The target was a DNA-binding response regulator from Mucilaginibacter.

Target sequence: MNKHIVIIEDDQEILDLLTESLSRGGYRVTPLRHIRTFEELIDLAPDAYIIDELLPVINGHIICMILKSKPQTKNTPVLLISGDHRLEHVASLCEADDYLHKPFDAYHELPERLRSLIGSTEIVNDGNA

Starting binder sequence: QKLEKKMTVEELKEFQKSRFEKAGGDKKAIQEAFRRMVEELDENDADEPDVFEILSEFSKFIQ

Predicted starting complex, target first:
């Protein structure tokens, strides 16, 4: 279980909760409150991105659209999260792989969704080195 | 269409706004317009602060 997850969430309490939950699930987590460059985000090369839609400078669905436009990340799963009622619409527009409405169960629902998203590449695809 | 001239940040904003408005709310057209915008930002050597500014303005048209 060495899958790498990048989380972008500007609320520190939520970011800490998600980080703790996924770390307990055996994921290696890189928590980000914001991005400084798209290159930095792409270079992390995670197995999946979790992105909050409502961020201070640029909305999460725009970040998702950038990731899906680059060959290095277009096939990397993106899970979009938000409390906004338009989440399904913006997730479809940006071609996010899945979405979760806040509030959600960080300890059961979130790991289940990640397992489903990453499962097409098998759980042990590069974690046993 | 490939532009041969380097555009200012303000010119890029106006050009992309016009492209988005022409897409008329059609999801596929919006997605294609966004893909083209990203390519053109790269072609014009836009630095990261300008890219973030343009994308922040554009995001209000993708609802």
């Amino acid at each position: 279980m060495n899958k790498h997850i990048v989380i972008i969430e500007d609320d520190q309490e939520i970011l800490d909760l998600l980080t703790e939950s996924l770390s307990r699930g055996g994921y290696r987590v890189t928590p980000l409150r914001h991005i400084r460059t798209f290159e930095e985000l792409i270079d992390l090369a995670p197995d999946a991105y979790i992105i909050d839609e409502l961020l201070p400078v640029i909305n999460g669905h725009i970040i998702c659209m950038i990731l899906k436009s680059k060959p290095q990340t277009k096939n990397t799963p993106v899970l979009l999260i938000s409390g906004d009622h338009r989440l399904e619409h913006v997730a479809s527009l940006c071609e996010a792989d899945d979405y979760l409405h806040k509030p959600f169960d960080a300890y059961h629902e979130l790991p289940e969704r990640l397992r489903s998203l990453i499962g097409s590449t098998e759980i042990v695809n590069d974690g046993n080195a | 269409q490939k532009l041969e001239k380097k555009m200012t940040v303000e010119e890029l904003k106006e050009f992309q706004k016009s492209r988005f408005e022409k897409a008329g709310g059609d999801k596929k057209a919006i997605q294609e317009a966004f893909r083209r915008m990203v390519e053109e930002l790269d072609e014009n050597d836009a630095d990261e602060p300008d890219v973030f500014e343009i994308l922040s303005e554009f995001s209000k048209f993708i609802q």

All structures and binding outcomes described here were predicted computationally, and none was measured.

The first mutant combined F34Y in helix 2 of the binder with F52M in helix 3, and was predicted to bind worse than the starting design. Neither sequence could be placed reliably on the target, so the decline could not be traced to a contact.

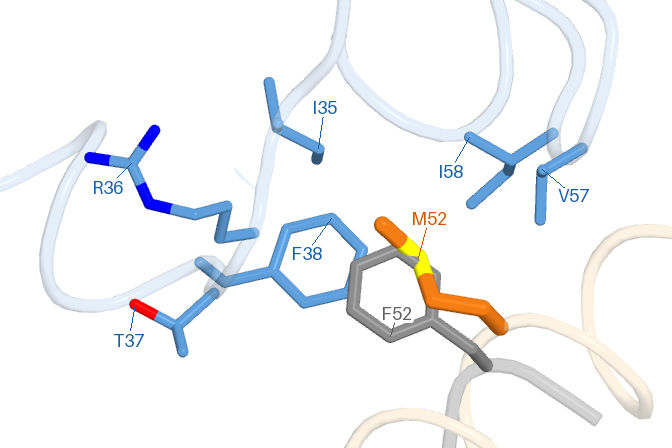
F52M near target I35, F38, V57 and I58, with the old side chain in gray, the new one in orange and target residues in blue. Here and below, any dashes link polar atoms that lie close in one sampled model; the text goes by what most predictions agree on, which may be fewer bonds.

With K27Y in helix 2, V51I in helix 3 and I62K in the C-terminal loop, predicted binding was reduced. The mutant moved a positive charge from one site to another, but its placement was too uncertain to show whether this mattered.

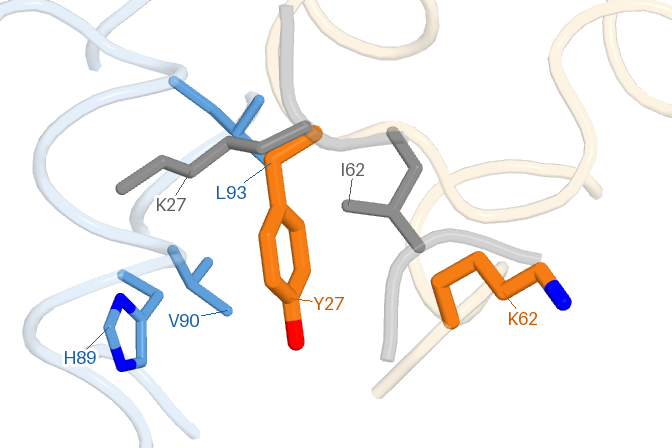
K27Y and I62K in an overlay with target H89, V90 and L93.

K27E alone lowered predicted affinity. It reversed a charge on helix 2, but again no dependable binding mode emerged to explain the result.

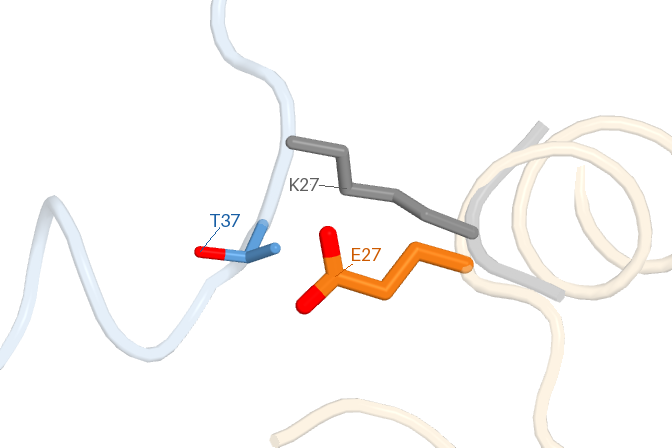
K27E in an overlay with target T37.

The mutant carrying I30E, F34Y and E48W was expected to be a weaker binder. It put a charge in place of a hydrophobic residue in helix 2 and did the opposite in helix 3, without settling on the target. The starting design remained the parent sequence.

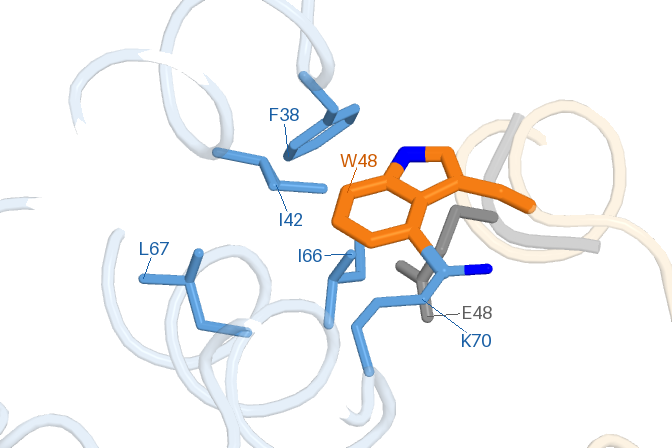
E48W in an overlay with target F38, I42, I66, L67 and K70.

S56I in helix 3, together with I62F, left predicted binding essentially unchanged. Contacts could now be discerned, however: binder I56 lay against target V57, and binder F62 against target H61, I62, M65 and L93. These largely nonpolar pairings brought no net gain, and the mutations were not retained.

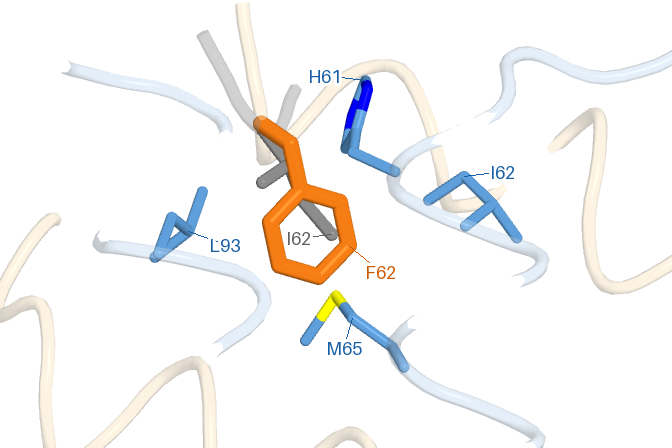
I62F with target H61, I62, M65 and L93.

L55Y, in helix 3, improved predicted binding. Whereas the leucine-containing design had no defined position on the target, the tyrosine packed against target F38 and I66. Its broad aromatic ring probably covered this hydrophobic patch more fully and helped fix the binder's orientation. This mutant became the parent sequence.

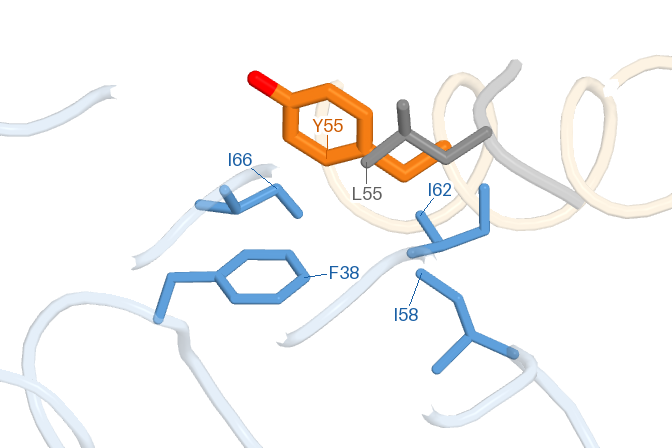
L55Y with target F38, I58, I62 and I66.

When K27Y was paired with Y55S, predicted affinity fell sharply. In the parent sequence, binder K27 had hydrogen-bonded to target S92 and rested on L93, while binder Y55 covered target F38 and I66. The mutant had no reliable binding mode. Serine kept a hydroxyl but lacked the ring, a plausible cause, although K27Y may have contributed.

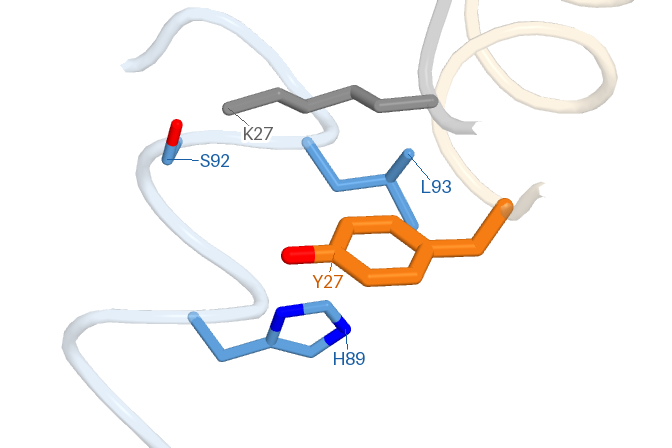
K27Y in an overlay with target H89, S92 and L93.

The combination of F34M, V38F and F52N was predicted to bind much worse. Binder F34 had packed against target I62, M65 and I66, binder V38 against target S69 and K70, and binder F52 against target I35, F38, V57 and I58. The mutant could no longer be positioned with confidence. Removing two rings from a hydrophobic interface and enlarging a small contact residue could each have been costly.

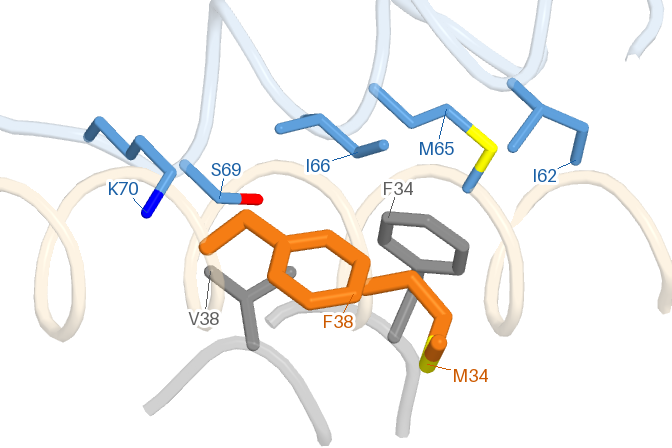
F34M and V38F in an overlay with target I62, M65, I66, S69 and K70.

I30M with E48K greatly reduced predicted binding. Binder I30 had touched target L93, and binder E48 had lain against target T37, close to the like charge of E39. A lysine might have been expected to relieve that repulsion, yet the mutant lost its defined placement. Charge complementarity was therefore a poor guide to this pair, and neither mutation could be singled out.

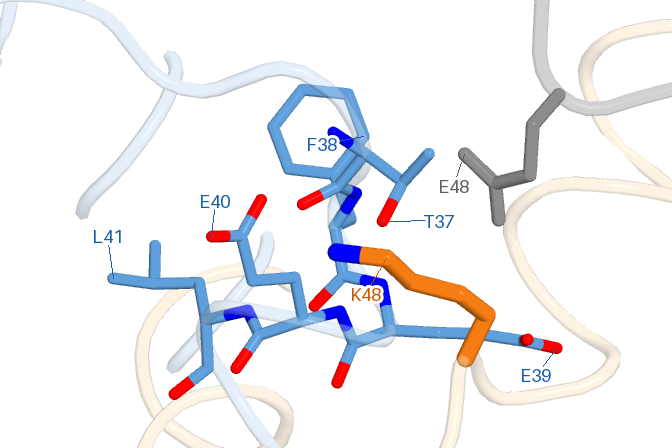
E48K in an overlay with target T37, F38, E39, E40 and L41.

K27E, now tested in the presence of Y55, was expected to give a weaker binder. Like the lysine, the glutamate hydrogen-bonded to target S92 and packed against L93. Elsewhere, binder S59 gained contact with target I62, but binder S56 left target V57 and binder Q63 lost a hydrogen bond to target R86. The cost may have come from a small shift across the interface, since the local contacts did not explain it.

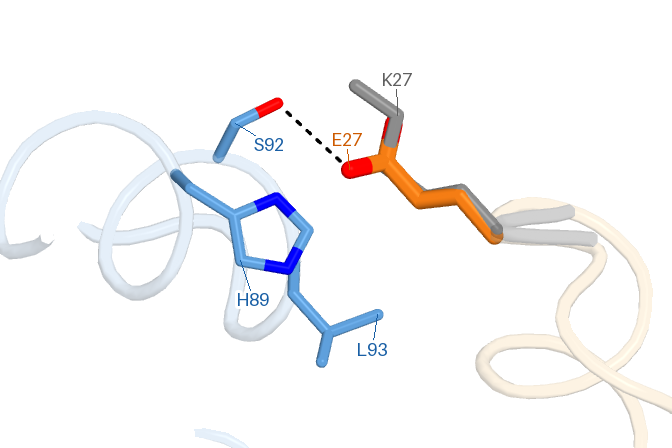
K27E with target H89, S92 and L93.

With Q31E in helix 2, F58L in helix 3 and Q63N at the C-terminus, predicted affinity dropped steeply. Binder Q31 had hydrogen-bonded to the backbone of target L93 and lain against E95, and binder Q63 had hydrogen-bonded to target R86 and, through a backbone interaction, H89. Binder F58 had only grazed target I62. No dependable pose remained. A glutamate beside target E95 could have been repelled, and the shorter asparagine may have fallen short of R86, but these effects were not separated.

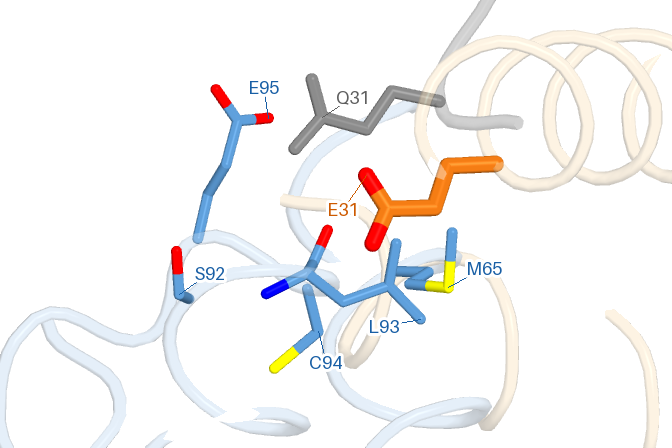
Q31E in an overlay with target M65, S92, L93, C94 and E95.

Y55M alone was predicted to bind far worse. The tyrosine's packing against target F38 and I66 gave way to an uncertain placement of the whole binder. Since both methionine and the original leucine were inferior to tyrosine, hydrophobicity alone appeared insufficient here, and a flat, rigid ring seemed to matter.

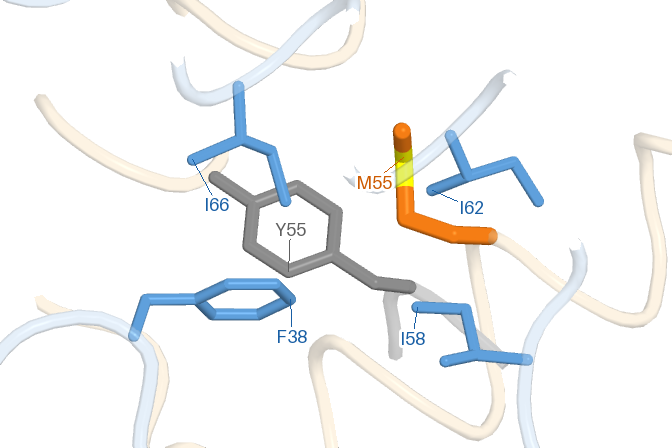
Y55M with target F38, I58, I62 and I66.

The conservative mutation I62L reduced predicted binding. Both binder residues made a backbone hydrogen bond to target H61 and packed against target I62, M65 and L93. Binder S59 gained contact with target I62, while binder S56 lost target V57. The altered branching may have changed the fit subtly, although the contacts at the mutated site showed no difference.

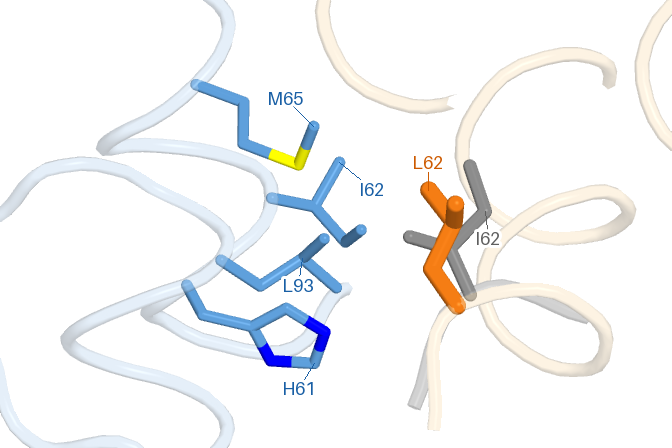
Binder mutation I62L with target H61, I62, M65 and L93.

The mutant bearing F34W, S56M and I62Y was expected to be a much weaker binder. In the parent sequence, binder F34 and I62 both packed against target I62 and M65, and binder S56 touched target V57. All three side chains grew, and the binding mode became uncertain. Crowding around the shared patch was a possible cause.

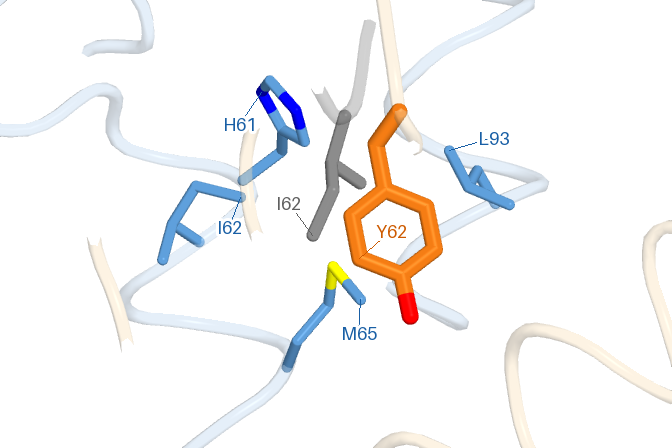
Binder mutation I62Y with target H61, I62, M65 and L93.

F52M, S56I and F61Y, all in helix 3, together raised predicted affinity. Binder M52 kept the contact with target F38 but not the phenylalanine's wider packing on I35, V57 and I58. Binder I56 offered target V57 a more hydrophobic partner than serine had, while position 61 made no consistent contact before or after. Binder R35 and S59 gained contacts with target S69 and I62, respectively, and binder I30 lost target L93. The hydrogen bond from binder Q63 to target R86 gave way to a backbone one. F52M and S56I had each appeared in earlier mutants that brought no gain, so their value may have depended on context. All three mutations entered the parent sequence.

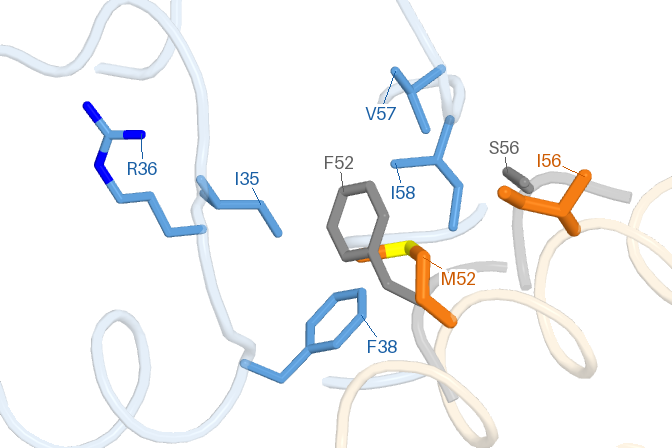
F52M and S56I with target I35, R36, F38, V57 and I58.

For Q31W with S59V, predicted binding was severely reduced. Binder Q31 had hydrogen-bonded to the backbone of target L93 beside E95, and binder S59 had sat against target I62. The mutant could not be placed reliably. Tryptophan may have been too bulky to reproduce the amide's bond, or the branched valine may have fitted poorly in place of serine.

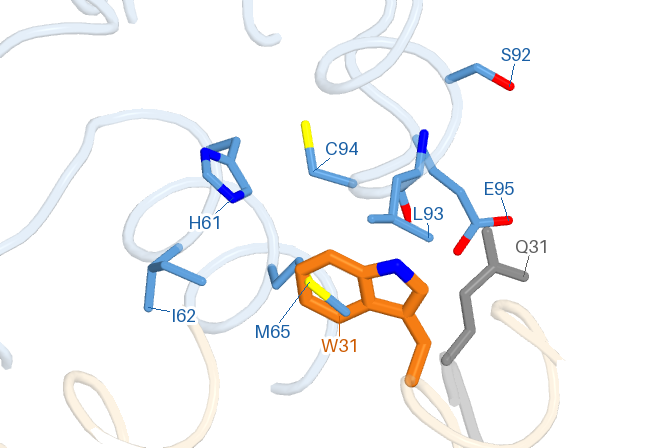
Q31W in an overlay with target M65, S92, L93, C94 and E95.

Q1N at the N-terminus and V51K in helix 3 gave a mutant predicted to bind better. Neither original residue had a consistent target contact, nor did binder N1. Binder K51 came near target K70, a nominally repulsive pairing, and binder I62 gained packing against target H61. These contacts offered little explanation for the improvement. Both mutations were carried forward.

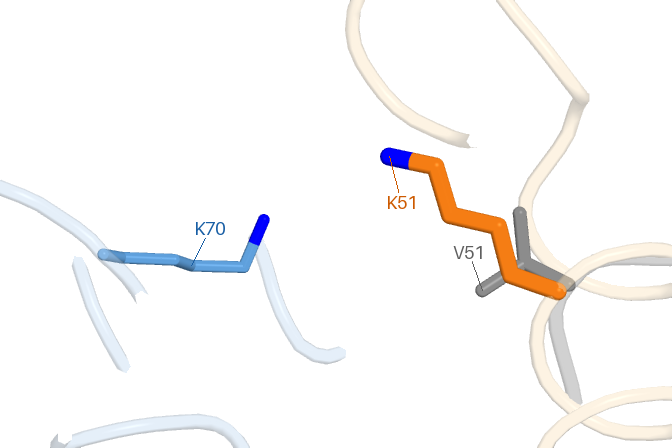
V51K with target K70.

K6L and A46I in the binder's loops, with I30L in helix 2, were expected to produce a stronger binder. None of these positions consistently touched the target before or after, and binder M52 and I62 lost minor contacts with target I58 and H61, respectively. The gain may have arisen within the binder's own fold, as the interface did not account for it. These mutations were also retained.

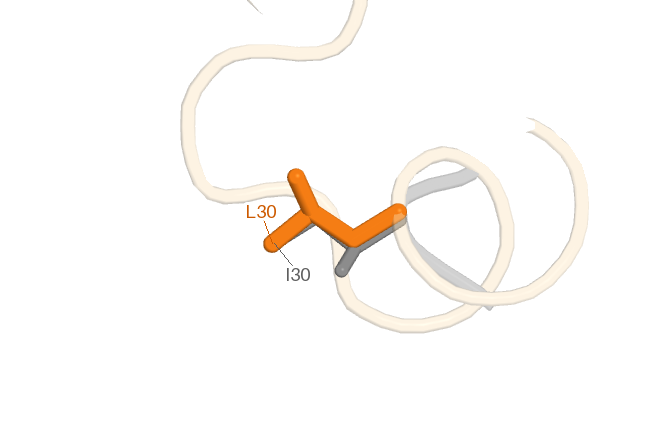
I30L, with no target residue close enough to be drawn.

This mutant was the best design overall, with a confidently modelled interface and far better predicted binding than the start. It carried Q1N, K6L, I30L, A46I, V51K, F52M, L55Y, S56I and F61Y.

Final binder sequence: NKLEKLMTVEELKEFQKSRFEKAGGDKKALQEAFRRMVEELDENDIDEPDKMEIYIEFSKYIQ

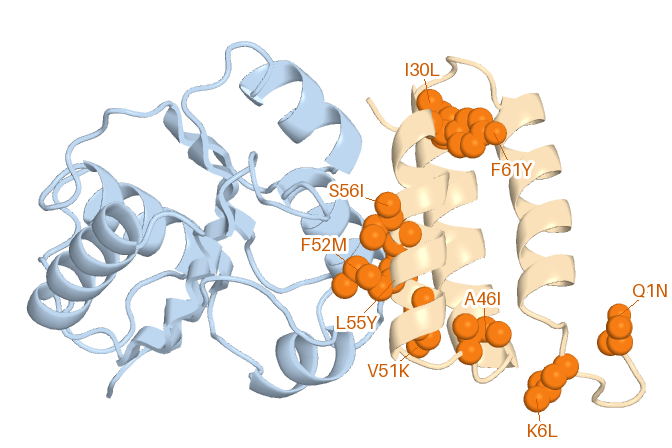
The final complex, with the target in pale blue, the binder in pale orange and side chains that differ from the start as orange spheres.

The predictions favored a binder that covered the target's hydrophobic surface with helices 2 and 3 and the C-terminal loop. The clearest preference was for tyrosine at binder position 55, against target F38 and I66. At binder position 62, isoleucine was preferred to leucine against target I62, M65 and L93. The rest of the central packing came from an aromatic F34 on target I62, M65 and I66, a compact V38 on target I66, S69 and K70, a nonpolar M52 and I56 on target F38 and V57, and a small S59 on target I62, although none of these was tested alone.

Polar binder residues bordered this patch. K27, preferred to glutamate, hydrogen-bonded to target S92, and the neutral amide of Q31 bonded to the backbone of target S92 and L93. Binder D42 formed a salt bridge with target K70, binder E48 bonded to the backbone of target F38, and binder Q63 made backbone hydrogen bonds with target R86 and H89.

The predictions argued against losing the ring at binder position 55 and, less directly, against replacing Q31 or enlarging several central side chains at once. They tolerated like charges near target E39 and K70, suggesting that close nonpolar fit and well-placed hydrogen bonds mattered more than matching every peripheral charge.